Nanobody variants against a thioredoxin domain-containing protein

The target was a thioredoxin domain-containing protein.

Target sequence: MKKLENYEQILNKIKEEEYFLLYVSMNNCSVCQVDMPKVEKIVNEQNFPAYHIEASEIPEAVGQLNLFSVPVVILFYEGKEIHRQAKIIDFEELNYRIEQISENK

Starting nanobody, numbered sequentially along the chain: EVQLVESGGGLVQPGGSLRLSCAASGFTISTNLMAWYRQAPGKGRELVAGINPGGRTDYADSVKGRFTISRDNAKNTLYLQMNSLRPEDTAVYYCAAWLFDPANLDIITHWGQGTLVTVSS

Here is the predicted structure of the unmutated complex.
Amino acid sequence: MKKLENYEQILNKIKEEEYFLLYVSMNNCSVCQVDMPKVEKIVNEQNFPAYHIEASEIPEAVGQLNLFSVPVVILFYEGKEIHRQAKIIDFEELNYRIEQISENK
Amino acid sequence: EVQLVESGGGLVQPGGSLRLSCAASGFTISTNLMAWYRQAPGKGRELVAGINPGGRTDYADSVKGRFTISRDNAKNTLYLQMNSLRPEDTAVYYCAAWLFDPANLDIITHWGQGTLVTVSS
């Protein structure tokens, strides 16, 4: 997953992409490290655009996206958040949501 | 025992300057995301400026070019230099820190009690 470095880049993806996944992590989050390749596998198999951020590096994102925990996955569709999971990611549900977006478009 | 104590607020005329301080204890400011927020009467809190561990800063559009966030790691203190103040900058200014709790996977937000800035002629 390509890393985004600031909040303006996140806003640009929300504006430019029809859909994408945002993965949110922290440097000292071992669960985030274990889960990242699982998220990568799902998005690569579905050819789904995906990006990641380090929450400790982007203060505006923490507030604007209501990031109260990590890891977080957020699905955006047509400029809007439509799905979010935090802490404990249900990968079966995530894959299902991604399939629904991909198949209906 | 995380504490954030703001100071430096007061009454100032339009065009004036103030420097806010936020003394932190119970954690190290240089390794955590720090920010200033403000809350005007009757409104919600809004981000003013933030600084990450790497030193990258972000600013609200309404304050860019007028306000500067900085920190003194030796004093464990966060600063907000406010120049060219306007009446719409009148608010209670809050220091904020985001501390990650790896045991619970929580990002815990800590707030100071706030310091009032009033800009009026």

Every structure and binding outcome described here was predicted by computation rather than measured.

1. The first step made D58V/W98V in the starting nanobody. D58, in CDR2, had only grazed target E60, while W98, in CDR3, had rested against target V62. The variant showed greatly improved predicted binding and became the current lead. V58 packed against target P59 and E60, V98 still met V62, and binder I107 gained contact with target L67. Removing a negative charge beside E60 probably eased repulsion, and valine suits a proline ring, but neither change was tested alone.

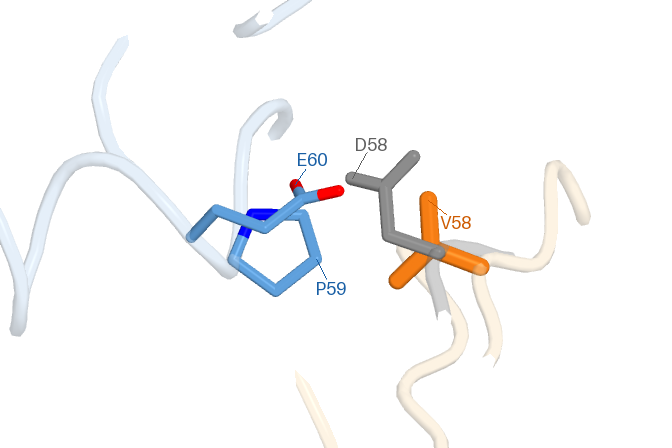
D58V is shown beside target P59 and E60, with the old side chain in gray, the new one in orange and target residues in blue. These views use one predicted model apiece and draw its polar contacts as dashes; the description keeps to bonds found in a majority of the models.

2. L105F altered a CDR3 leucine that lay against target V31 and K87 and shared a backbone hydrogen bond with target V70. This variant was predicted to be a much weaker binder than the current lead and was dropped. It could not be placed reliably on the target, so its contacts were unknown. The larger, rigid ring may not have fitted where the two backbones ran so close.

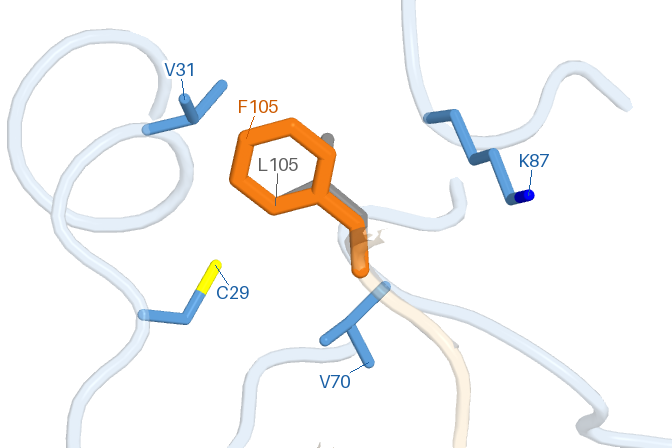
L105F is shown with target C29, V31, V70 and K87.

3. F100L replaced a CDR3 ring that sat against target M26, N28, C29 and V70. Introducing it left predicted affinity about the same, and the current lead kept F100. Leucine reached the same target residues, although binder L105 lost its packing against target K87. Aromaticity therefore seemed dispensable here, provided a suitably shaped hydrophobic side chain covered the patch.

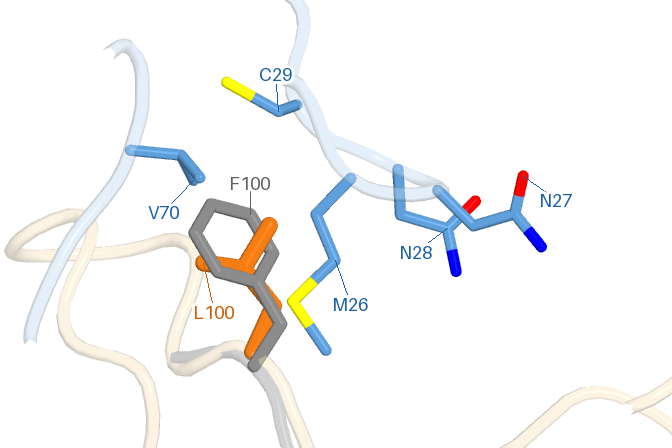
F100L is shown with target M26, N27, N28, C29 and V70.

4. D106I/I107V changed neighboring CDR3 residues. D106 had formed a salt bridge with target K87, and I107 had touched target L67, F68 and S69 while bonding backbone to backbone with F68. In this variant the modelled interaction was weakened, and neither change was kept. I106 only brushed target F68, S69 and K87, while V107 retained the backbone bond and traded L67 for target M26 and V70. The missing salt bridge was a plausible cost, though the shorter side chain at 107 could also have mattered.

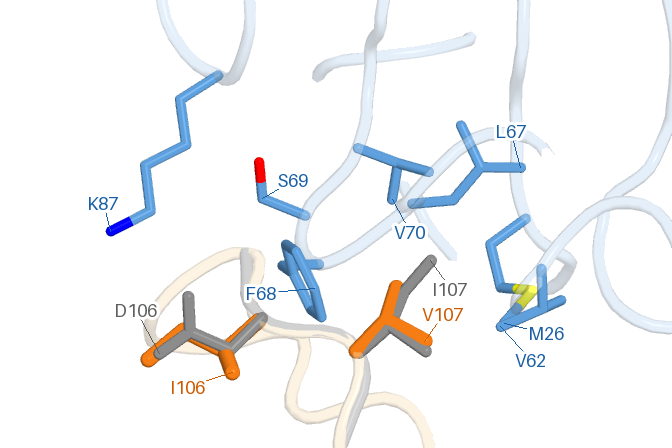
D106I/I107V is shown with target M26, V62, L67, F68, S69, V70 and K87.

5. R56F/L105Y replaced a CDR2 arginine that hydrogen-bonded to the backbone of target E5, along with the leucine beside target V31 and K87. The pair severely impaired predicted binding and was set aside. No dependable binding arrangement emerged. A bulky ring at 105 may have been troublesome, as in step 2, but phenylalanine at 56 also could not supply arginine's hydrogen bond.

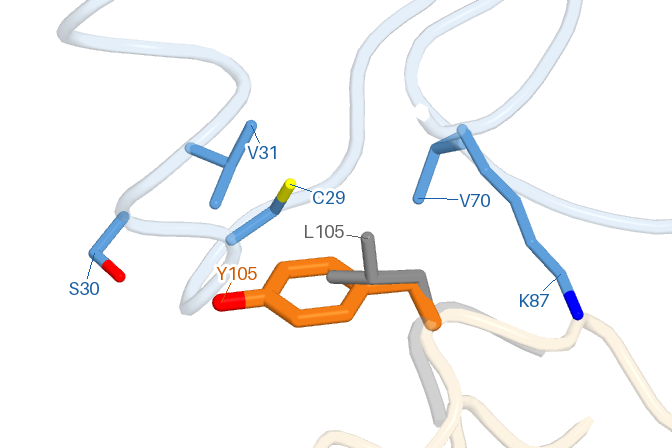
L105Y is shown with target C29, S30, V31, V70 and K87.

6. V58T exchanged the CDR2 valine against target P59 and E60 for a similarly shaped residue bearing a hydroxyl. The variant showed essentially unchanged predicted binding, so V58 stayed. T58 touched P59 but no longer E60, and binder N52 lost its hydrogen bond to the backbone of target E57. A small, uncharged side chain reaching the proline appeared sufficient in this setting.

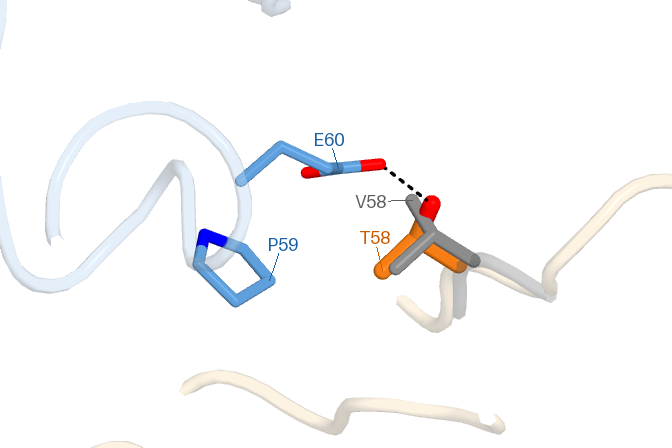
V58T is shown with target P59 and E60.

7. V58T/F100L combined the changes of steps 6 and 3, replacing the valine on target P59 and E60 and the phenylalanine on target M26, N28, C29 and V70. The variant was computed to be a weaker binder than the current lead and was not retained. T58 held only P59, L100 kept all of phenylalanine's partners, and binder framework residue L47 gained contact with P59. Small losses, each tolerable alone, may have added up.

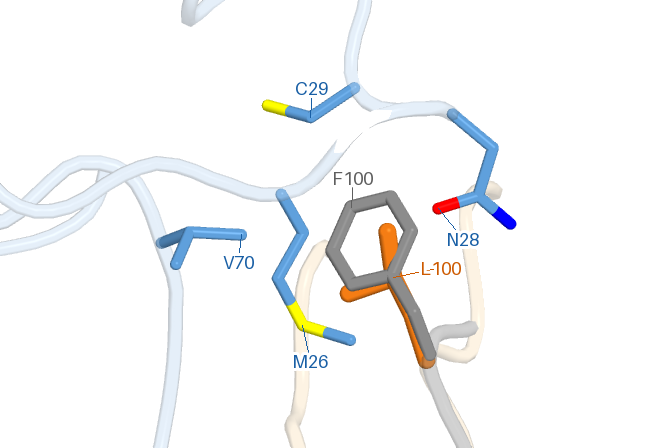
F100L is shown with target M26, N28, C29 and V70.

8. F100N put a small polar amide in place of the ring covering target M26, N28, C29 and V70. Introducing it sharply lowered predicted affinity, and the current lead stood. The binder's position on the target became uncertain. Asparagine probably offered too little nonpolar surface to the methionine, cysteine and valine there, and burying an amide is costly without hydrogen-bond partners.

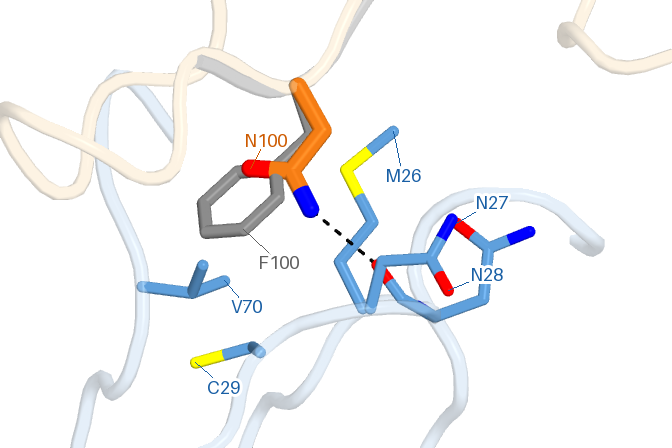
F100N is shown with target M26, N27, N28, C29 and V70.

9. F100Y added a hydroxyl to the same ring on the same target patch. The modelled interaction was weakened, and F100 remained. Tyrosine preserved the local contacts, but others shifted. Binder R56 exchanged its hydrogen bond to target E5 for a salt bridge with target E57, and binder L47 reached target P59. Meanwhile binder N52 lost its bond to E57, and binder V58 left target E60. Accommodating the hydroxyl may have nudged the whole nanobody.

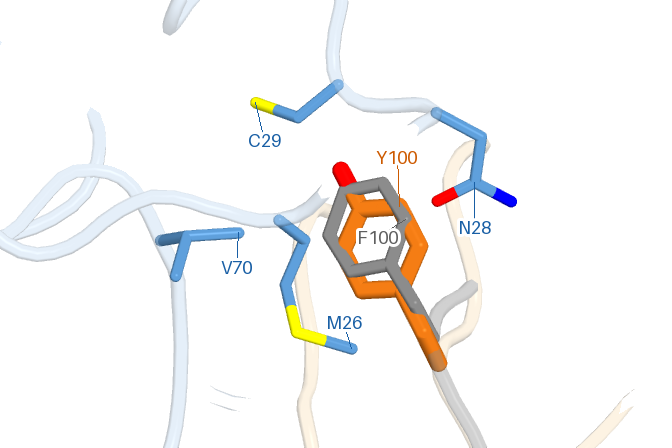
F100Y is shown with target M26, N28, C29 and V70.

10. F100H/I107Y altered both the ring on the patch around target M26 and the isoleucine lying along target L67, F68 and S69. Together the changes badly impaired predicted binding and were discarded. There was no trustworthy model of the complex to inspect. Histidine may have been too polar or tyrosine too bulky, and their effects could not be separated.

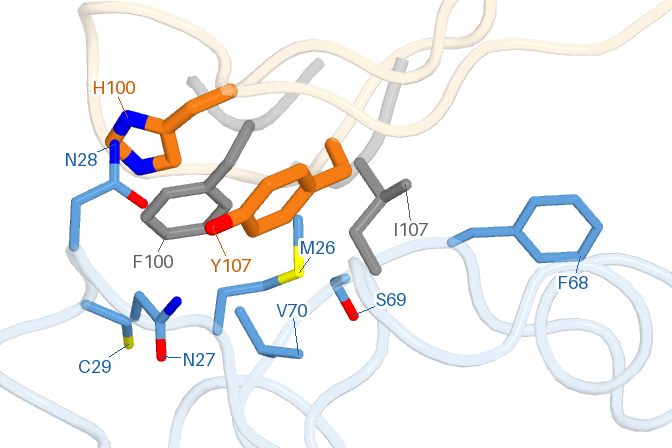
F100H/I107Y is laid onto the earlier design's pose, with target M26, N27, N28, C29, F68, S69 and V70.

11. G54K gave a side chain to a CDR2 glycine that had made no consistent contact with the target. The variant showed improved predicted binding and became the current lead, now carrying G54K/D58V/W98V. K54 formed a salt bridge with target E57, although it also lay near the positive charge of target K3. Binder I107 gained target V62, and binder V58 lost target E60. Attraction to E57 probably outweighed repulsion from K3.

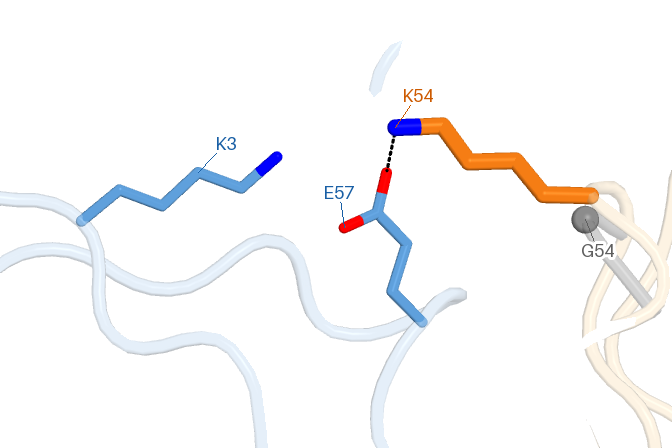
G54K is shown with target K3 and E57.

12. I107T changed the CDR3 isoleucine that by now touched target M26, V62, L67, F68 and S69. This variant was predicted to be a far weaker binder than the current lead, so I107 stayed. T107 hydrogen-bonded to the backbone of F68 but lost isoleucine's packing. Nearby, binder N104 lost its backbone hydrogen bond to target K87, and binder L105 left target V31. New contacts from binder V98 to V62 and binder I108 to M26 and L67 apparently did not compensate. Threonine was likely too small and polar for this largely hydrophobic surface.

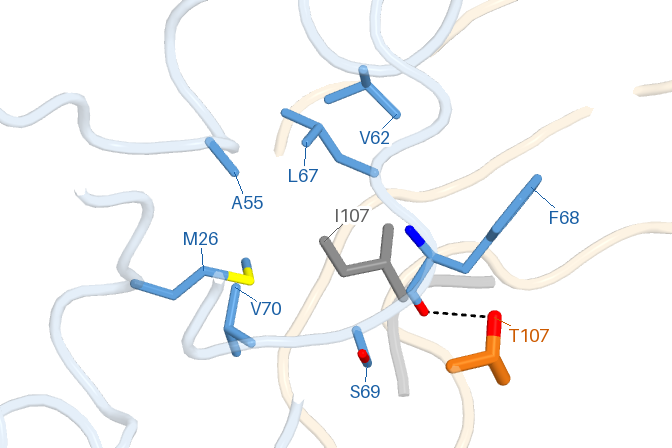
I107T is shown with target M26, A55, V62, L67, F68, S69 and V70.

13. L33N/L105I replaced a CDR1 leucine resting on target S56 and P59 and the CDR3 leucine against target V31 and K87. Introducing the pair greatly lowered predicted affinity, and both leucines were kept. The variant had no well-defined placement on the target. Lost nonpolar contact at 33, branching nearer the paired backbone at 105, or both could have been responsible.

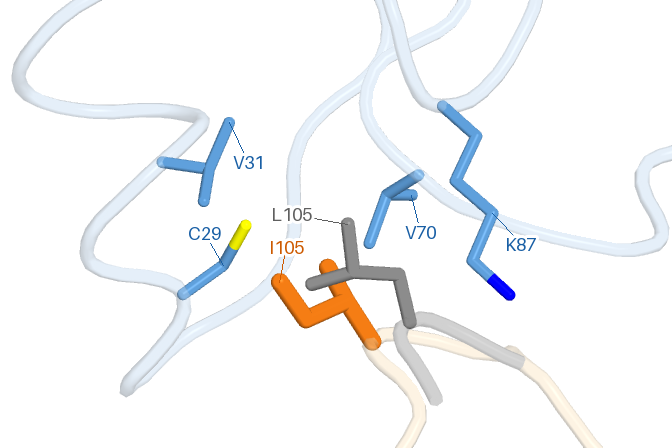
L105I is shown with target C29, V31, V70 and K87.

14. F100I placed a beta-branched side chain where phenylalanine had met target M26, N28, C29 and V70. The modelled interaction was greatly weakened, and the change was dropped. I100 no longer reached N28, while binder L47 lost target E60 and binder L105 lost target K87. Since leucine alone had been tolerated in an earlier lead, shape seemed to matter as well as hydrophobicity: isoleucine branches closer to the backbone than leucine or phenylalanine does.

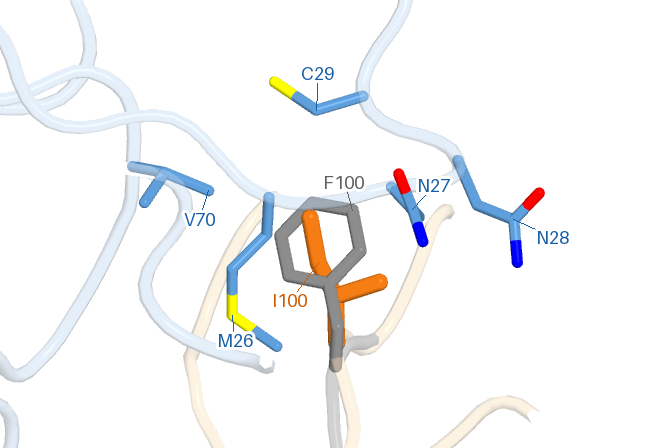
F100I is shown with target M26, N27, N28, C29 and V70.

15. G50L enlarged a CDR2 glycine that had made only glancing contact with target P59. The change severely impaired predicted binding, and G50 was retained. L50 did pack against P59, but binder V58 lost that contact and binder I107 lost target V62. The leucine probably crowded a space that had let the proline approach its other partners.

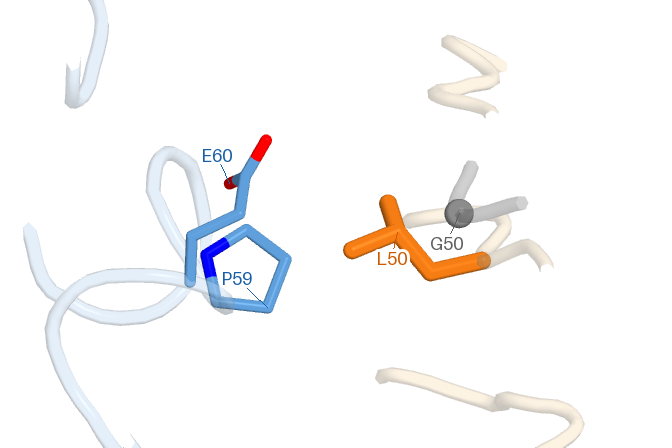
G50L is shown with target P59 and E60.

16. N52T altered a CDR2 asparagine that lay against target E57 and hydrogen-bonded to its backbone. The variant showed improved predicted binding and became the current lead. T52 both touched and hydrogen-bonded to E57 and also reached target P59, although binder I107 lost target V62. Threonine likely suited this mixed surface by offering a hydroxyl to the glutamate and a methyl group to the proline.

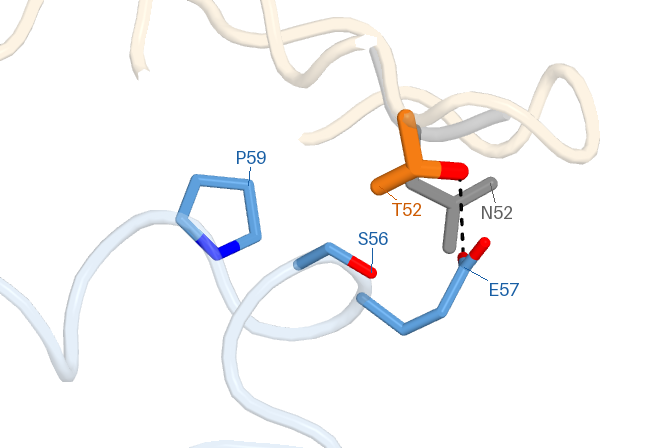
N52T is shown with target S56, E57 and P59.

The best design overall carried N52T/G54K/D58V/W98V. It was predicted to bind far better than the starting nanobody, and its interface was modelled with confidence.

Final sequence: EVQLVESGGGLVQPGGSLRLSCAASGFTISTNLMAWYRQAPGKGRELVAGITPKGRTVYADSVKGRFTISRDNAKNTLYLQMNSLRPEDTAVYYCAAVLFDPANLDIITHWGQGTLVTVSS

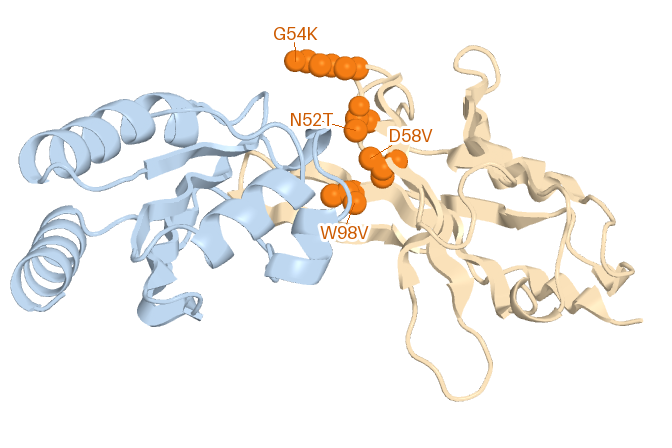
The whole final complex is shown with the target in pale blue, the binder in pale orange and the side chains that differ from the start as orange spheres.

The predictions favored a binder that gripped this target with hydrophobic CDR3 side chains, supported by backbone hydrogen bonds to target F68 and V70. Binder position 100 called for phenylalanine against target M26, N28, C29 and V70, with leucine tolerated alone but not alongside T58. Leucine at 105 and isoleucine at 107 were preferred. D106 supplied a salt bridge to target K87, though its contribution was never isolated.

Around target E57, P59 and E60, the predictions favored compact binder residues: glycine at 50, threonine at 52 and a small uncharged residue such as valine at 58, with L33 and L47 adding nonpolar contact. Lysine suited position 54, although in the final model it met E57 through packing and a backbone hydrogen bond rather than a salt bridge. V98 made no steady contact in that model, so its role remained unclear. The predictions argued against bulk at 50, an aromatic ring at 105, polar groups or beta branching at 100, and a small polar residue at 107.